Substitutions in a minibinder against a Helicobacter fennelliae fucosyltransferase

The binder covers a patch of aromatic side chains on the target's helices, the edge of a neighbouring strand and the loops around them. The target is a putative alpha-1,2-fucosyltransferase from Helicobacter fennelliae. The 69-residue binder starts with its short N-terminal strand paired to that edge and its second helix lying across the aromatic patch. All structures and binding outcomes here come from prediction, and none has been measured.

Target sequence: MLQEIKTKNFNNKSYFNGLFQDYRYFHHIRESLLQDFTLKSPLQGNNATLKAHITSTLDSAFLHIRRGDYLSNNNWYFVKLGSAYYNSAIRLLKSKIPKPHIFVFSDDKQWCKNHFLSYLDNEVKDNVSFEFIQGNTQADATKEMELMRSCQNAIIANSTFSWWASYLIQNPNKIIICPSRFFL

Starting binder sequence: MKPLILNGEPTLSDEEIEERSEKLTEKVVKKLEKNGVKVTEEMKDNLLFYFFMRYALGDEEVEKEFGVN

Here is the predicted structure of the unmutated complex.
Amino acid sequence: MLQEIKTKNFNNKSYFNGLFQDYRYFHHIRESLLQDFTLKSPLQGNNATLKAHITSTLDSAFLHIRRGDYLSNNNWYFVKLGSAYYNSAIRLLKSKIPKPHIFVFSDDKQWCKNHFLSYLDNEVKDNVSFEFIQGNTQADATKEMELMRSCQNAIIANSTFSWWASYLIQNPNKIIICPSRFFL
Amino acid sequence: MKPLILNGEPTLSDEEIEERSEKLTEKVVKKLEKNGVKVTEEMKDNLLFYFFMRYALGDEEVEKEFGVN
């Protein structure tokens, strides 16, 4: 609670930047908040079907690709992630989970569906199942978060959204693959 | 960029995670300013969040990588 005051100035317009302001408080009550999050915003329609599918998928991992925010000058200091990162990240995941099922989430879903695999080396794709999550928009951020945290493991981006999703995964044996650098 | 594996389970208490993330943030901010980088409040908040999450996901190497010694 005292630390909330020091972090209250996370001036942010999205739901998940509001979570950033509360992360210390949230860590303290993590289990209670996870339960409330699920009960207060149950998924419906296609997203309920997707959650059931993801939950029943063994060796699942989300892979998050952020394209929109780094096109803005406001975030010039973040390290941009390219094909080298994602190839290395998938290799590292496979070293622990040899036949993973990767659910791809992105703010640019059409680009990812059409192009992401072409940036991966052929051997990186061997023994990997890829599914590209479709249907949600920016207004559906809470629904995207629920789907992502329903995976067992994660490959995250330099994005608070990605970090929150990985933190909220309830698998005690979760493997989280993250970039080694935050700043340029 | 090289990826890291985090195992997802911290060995530190919540209070230790808060304290270490704040201390590491201050050390890194001080080093950046010494090297002529103007650190905004937004940048500082993002550093704090990043270090907090690394500790909260069980990272024992973050101080070694970003510690200022």
């Amino acid at each position: 609670m005292l630390q909330e005051i020091k972090t209250k100035n996370f001036n942010n317009k999205s739901y998940f930047n509001g979570l950033f302001q509360d992360y210390r408080y949230f860590h303290h009550i993590r289990e209670s908040l996870l339960q409330d999050f699920t009960l207060k915003s149950p998924l419906q329609g296609n997203n309920a079907t997707l959650k059931a599918h993801i939950t029943s998928t063994l060796d699942s991992a989300f892979l998050h690709i952020r394209r929109g925010d780094y096109l803005s000058n406001n975030n010039w200091y973040f390290v941009k992630l390219g094909s080298a990162y994602y190839n290395s990240a998938i290799r590292l995941l496979k070293s622990k989970i040899p036949k993973p099922h990767i659910f791809v989430f992105s703010d640019d879903k059409q680009w990812c569906k059409n192009h992401f695999l072409s940036y991966l080396d052929n051997e990186v794709k061997d023994n990997v199942s890829f599914e590209f999550i479709q249907g949600n928009t920016q207004a559906d951020a809470t629904k995207e978060m629920e789907l992502m945290r329903s995976c067992q493991n994660a490959i995250i981006a330099n994005s608070t959204f990605s970090w929150w999703a990985s933190y909220l995964i309830q698998n005690p044996n979760k493997i989280i693959i993250c970039p080694s650098r935050f700043f340029l | 960029m090289k990826p890291l594996i985090l195992n997802g389970e911290p060995t530190l208490s919540d209070e230790e995670i808060e304290e270490r993330s704040e201390k590491l943030t201050e050390k890194v901010v001080k080093k950046l300013e010494k090297n002529g980088v103007k650190v905004t409040e937004e940048m500082k908040d993002n550093l704090l969040f990043y270090f907090f999450m690394r500790y909260a996901l069980g990272d024992e190497e973050v101080e070694k990588e970003f510690g200022v010694n």

Each step modifies the running best, initially the starting design, and is judged against it.

1. M53A shortens a methionine in the binder's second helix that rests against the target's Trp163, Trp164 and Tyr167. The substitution is predicted to be harmful. The binder can no longer be placed reliably, so there are no new contacts to read, but alanine probably leaves a gap among these rings.

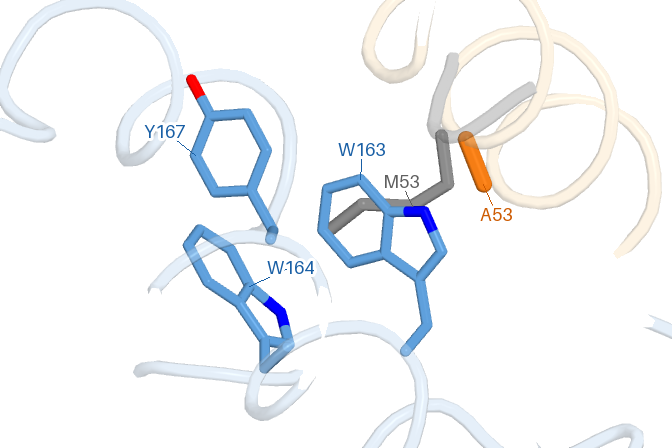
M53A beside target Trp163, Trp164 and Tyr167, with the old side chain gray, the new one orange and target residues blue. Dashes in these pictures mark polar contacts in a single prediction; the text goes by what most predictions agree on, which may be fewer bonds.

2. M53L puts leucine in place of the same methionine, facing the same aromatic cluster. It comes out behind in the prediction, again without a dependable binding geometry. Hydrophobicity alone seems insufficient: methionine's flexible, unbranched chain may reach where neither alanine nor leucine can.

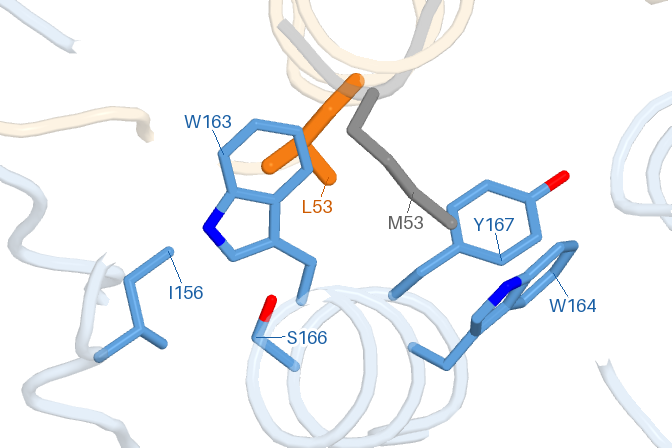
M53L with target Trp163, Trp164 and Tyr167.

3. Y50D replaces a second-helix tyrosine that lies against the target's Trp163 and Phe182. Predicted binding is much weaker. The model finds no convincing arrangement, plausibly because aspartate removes nonpolar surface and brings a charge that is costly to bury between rings.

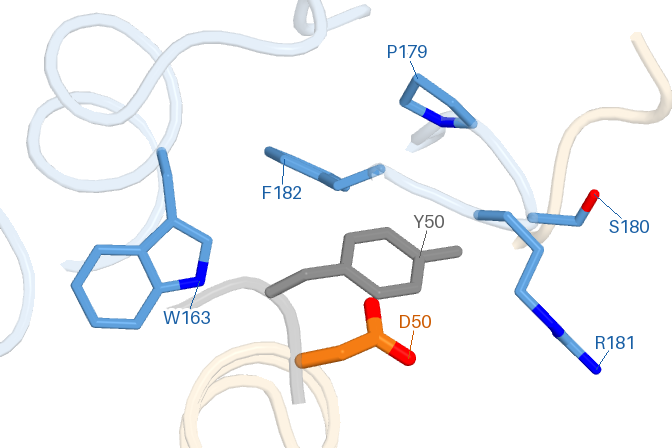
Y50D with target Trp163 and the segment from Pro179 to Phe182.

4. L6F and E22L come together. Leu6, on the binder's strand, contacts the target's Trp163 and Cys178 and pairs its backbone with Ile176, while Glu22, in the first helix, grazes target Arg24. The pair is predicted to destabilize the complex severely, and the binder's placement becomes uncertain. Phenylalanine may be too bulky beside the paired strands, although the two effects cannot be separated.

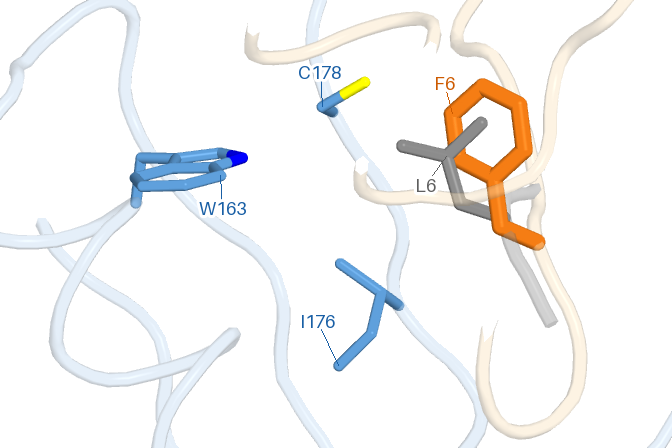
L6F with target Trp163, Ile176 and Cys178.

5. F49L removes a second-helix ring nestled among the target's Phe20, Tyr23, Thr160, Trp163 and Trp164. By the model, this design is less likely to bind. Leu49 retains only Thr160, and binder Asp14 loses its hydrogen bond to target His27. Despite some contacts gained elsewhere, leucine appears too small to span this pocket.

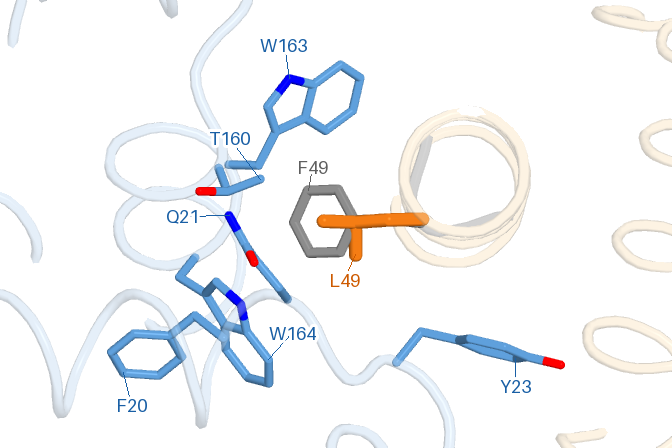
F49L with target Phe20, Tyr23, Thr160, Trp163 and Trp164.

6. F49Y adds a hydroxyl to the ring in that same pocket. Predicted binding is weaker, and no trustworthy complex emerges. Taken with the leucine result, this suggests a site that suits a full ring but has little room for a polar tip. The starting design is still the running best.

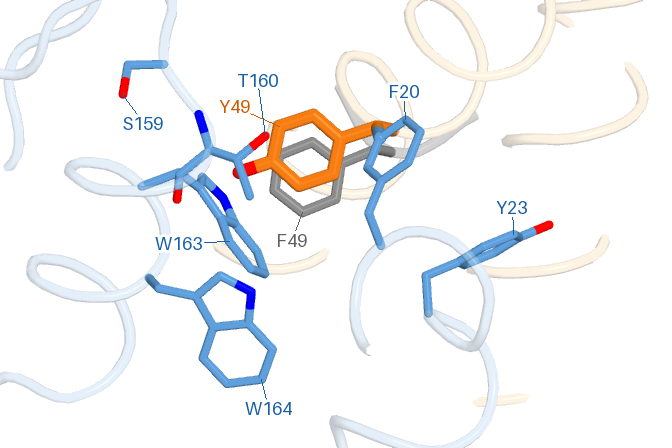
F49Y with target Phe20, Tyr23, Thr160, Trp163 and Trp164.

7. L4I is combined with Y50M. Leu4, on the binder's strand, pairs its backbone with target Cys178 and touches both that residue and Ser180; binder Tyr50 meets target Trp163 and Phe182. The pair comes out ahead in the prediction, and both substitutions are carried forward. The new residues keep those partners. Elsewhere, binder Ile5 reaches target Ile175, binder Ile17 meets target His27, and binder Arg54 gains a hydrogen bond to the backbone of target Pro179. Isoleucine's preference for strands and methionine's flexibility could each improve the fit, but neither can be credited alone.

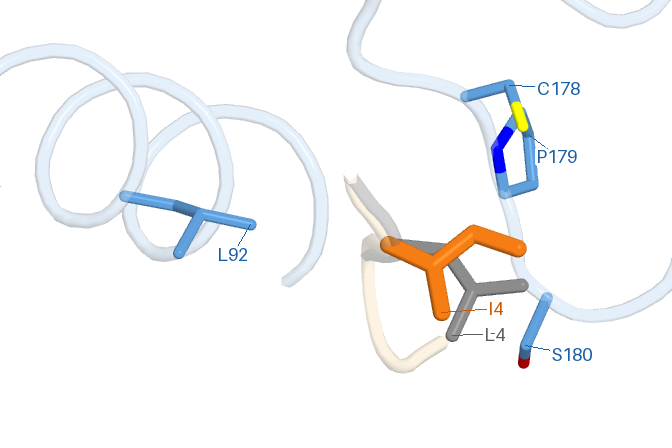
L4I with target Leu92, Cys178, Pro179 and Ser180.

8. E18K reverses a first-helix charge at the fringe of the target's Arg24 and His28, while L47I alters a second-helix leucine lying against target Phe182 and Phe183. Together they are predicted to be harmful. Lys18 meets target Tyr23, and Ile47 keeps Phe183 but trades Phe182 for target Tyr77. Binder Lys31 also ends up near target Arg181. That repulsion, or isoleucine's branching close to the helix backbone, may contribute.

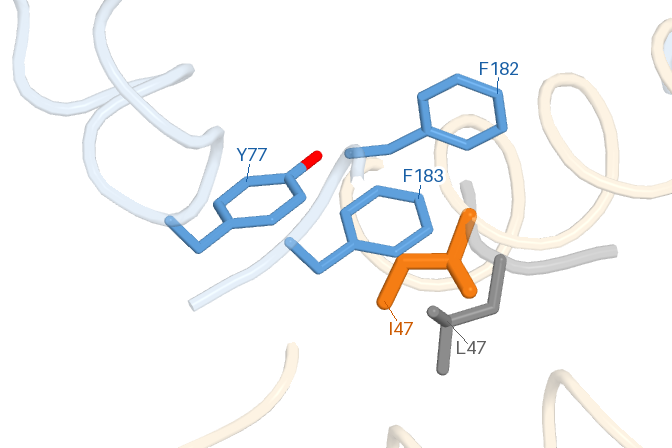
L47I with target Tyr77, Phe182 and Phe183.

9. M43V and N46F change the second helix where it faces a target loop. Met43 contacts Trp76 and Tyr77 of that loop, and Asn46 hydrogen bonds to Tyr77 and touches Phe78. The design falls behind in the prediction. Val43 keeps only Tyr77, while Phe46 gives up the hydrogen bond and settles among target Phe20, Phe78, Thr160 and Phe182. Binder Arg54 also loses its bond to target Pro179. The losses seem to outweigh the added packing, though either substitution could be responsible.

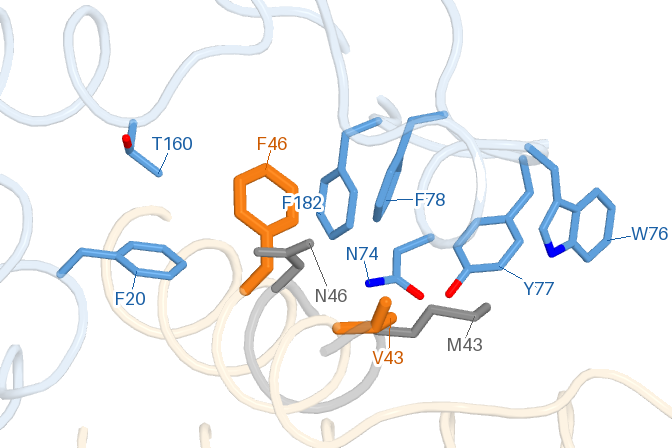
N46F and M43V with target Phe20, Trp76, Tyr77, Phe78, Thr160 and Phe182.

10. R54D replaces a second-helix arginine that lies along target Trp163 and hydrogen bonds to the target backbone at Pro179 and Ser180. The model rates this design far less likely to bind and cannot settle its position. Aspartate is presumably too short to reach, and its side chain cannot donate hydrogen bonds to backbone carbonyls.

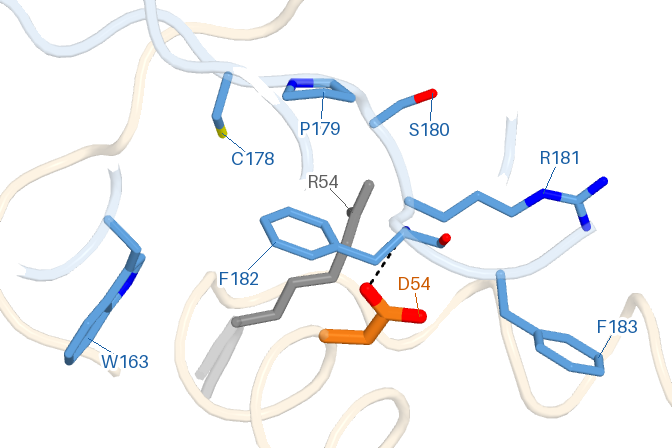
R54D with target Trp163 and the segment from Cys178 to Phe183.

11. F49Y is now paired with E65Q. In the running best, Phe49 touches target Tyr23, Thr160, Trp163 and Trp164. Glu65, in the third helix, contacts target Ser180 and Arg181, with a backbone hydrogen bond to the latter. The pair is predicted to destabilize the complex. Tyr49 exchanges the old partners for target Phe20, and Gln65 only brushes Ser180 and Arg181. The hydroxyl may displace the ring, consistent with step 6, though E65Q could add to the loss.

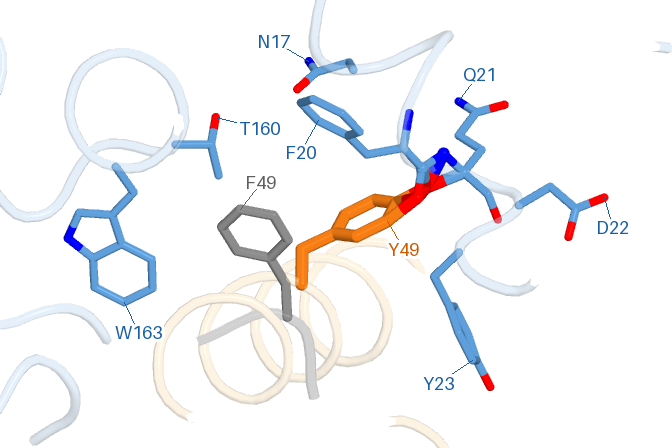
F49Y with target Phe20, Tyr23, Thr160 and Trp163.

12. N46Y, on its own, replaces the asparagine that bonds to target Tyr77 and touches Phe78. It is predicted to be harmless but no real gain, so it is not kept. Tyr46 lies against target Tyr77, Ser159 and Thr160 and hydrogen bonds to Trp163, apparently an even trade. A ring can therefore fit here, which hints that bulk at this position was not itself the trouble in step 9.

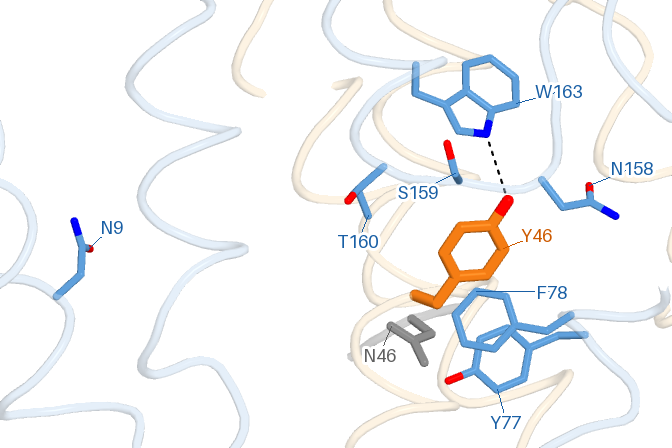
N46Y with target Tyr77, Phe78, Ser159, Thr160 and Trp163.

13. I4V trims the strand residue beside target Cys178 and Ser180, and E18R replaces the glutamate that skims target Arg24 and His28. Predicted binding weakens. Val4 preserves the backbone pairing and the same neighbours, while Arg18 lies against target Tyr23 and Arg24. The salt bridge from binder Glu22 to Arg24 disappears, and binder Phe49 loses Tyr23. As in step 8, a positive charge near Arg24 may be unfavorable, but neither step isolates it.

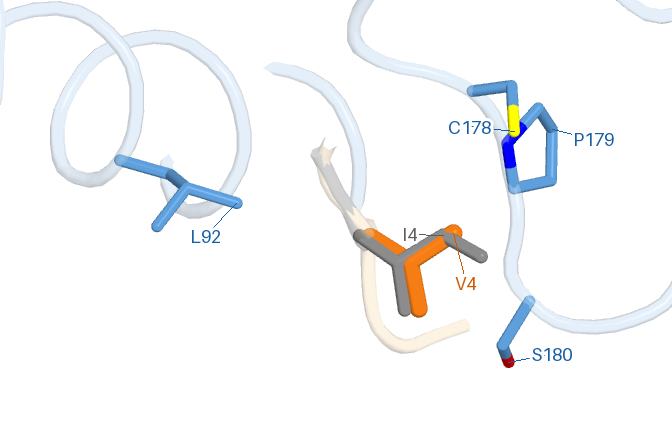
I4V with target Leu92, Cys178, Pro179 and Ser180.

14. E42R and F52M both sit in the second helix. Glu42 makes only glancing contact with target Tyr77, whereas Phe52 rests on target Tyr23, Arg24 and His27. The combination is predicted to be harmful. Arg42 stays at the margin of the interface, and Met52 finds no lasting partner on the target. Loss of the ring's packing is the likelier cause, although the charge reversal cannot be excluded.

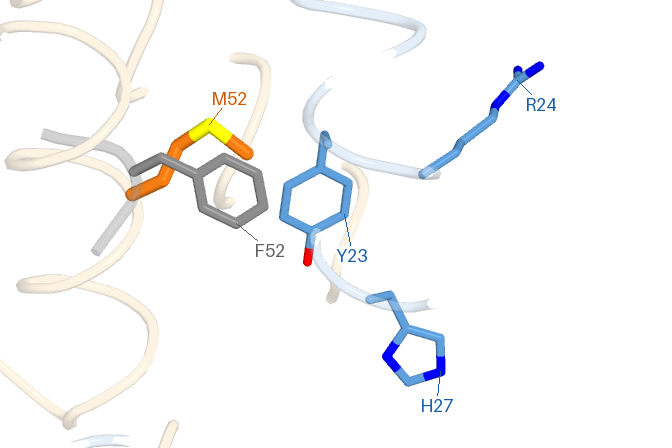
F52M with target Tyr23, Arg24 and His27.

15. E9K changes a glutamate in the loop after the binder's strand, where it has no consistent contact with the target. The substitution is predicted to be helpful and is kept. Lys9 hydrogen bonds to the backbone of target Pro172, which may secure the end of the paired strand with a donor that glutamate's side chain lacks. The contacts from binder Ile17 to target His27 and binder Asn46 to target Phe78 are lost, so they appear dispensable.

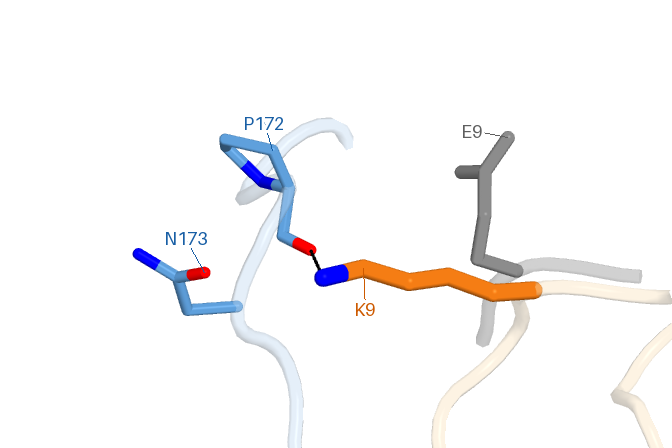
E9K with target Pro172 and Asn173.

The best design overall carries L4I, E9K and Y50M. It comes out far ahead of the start in the prediction, with moderate confidence in the modelled interface.

Final binder sequence: MKPIILNGKPTLSDEEIEERSEKLTEKVVKKLEKNGVKVTEEMKDNLLFMFFMRYALGDEEVEKEFGVN

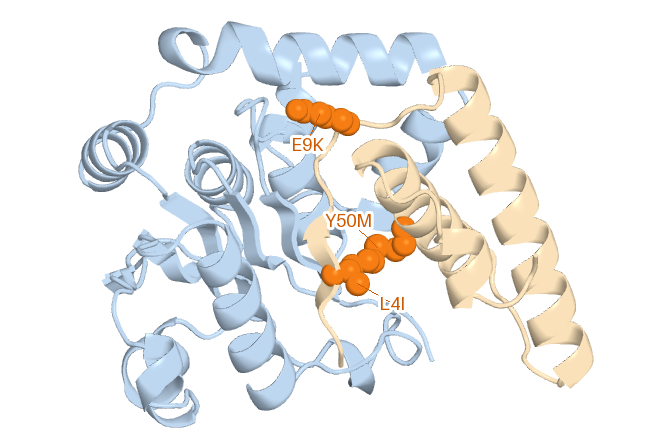
The whole final complex, with the target pale blue, the binder pale orange and the side chains of L4I, E9K and Y50M as orange spheres.

Against this target, the predictions favor a binder that pairs a strand with the edge at Ile176 and Cys178 and fits hydrophobic side chains closely around Trp163. On the binder's strand, that means isoleucine at position 4 and leucine at 6, both tested only alongside other substitutions. On its second helix, they favor phenylalanine at 49, methionine at 53 and a sizeable uncharged residue at 50, where methionine does well together with Ile4. Long hydrogen bond donors, Arg54 and Lys9, tie the binder to the target's backbone, while position 46 accepts asparagine or tyrosine.

The changes to avoid in the binder, by the model, are aspartate at 50 or 54 above all, then leucine or tyrosine at 49 and alanine or leucine at 53. Paired substitutions argue, with less certainty about the cause, against a ring at 6 or a positive charge at 18, and for keeping Met43, Leu47 and Phe52.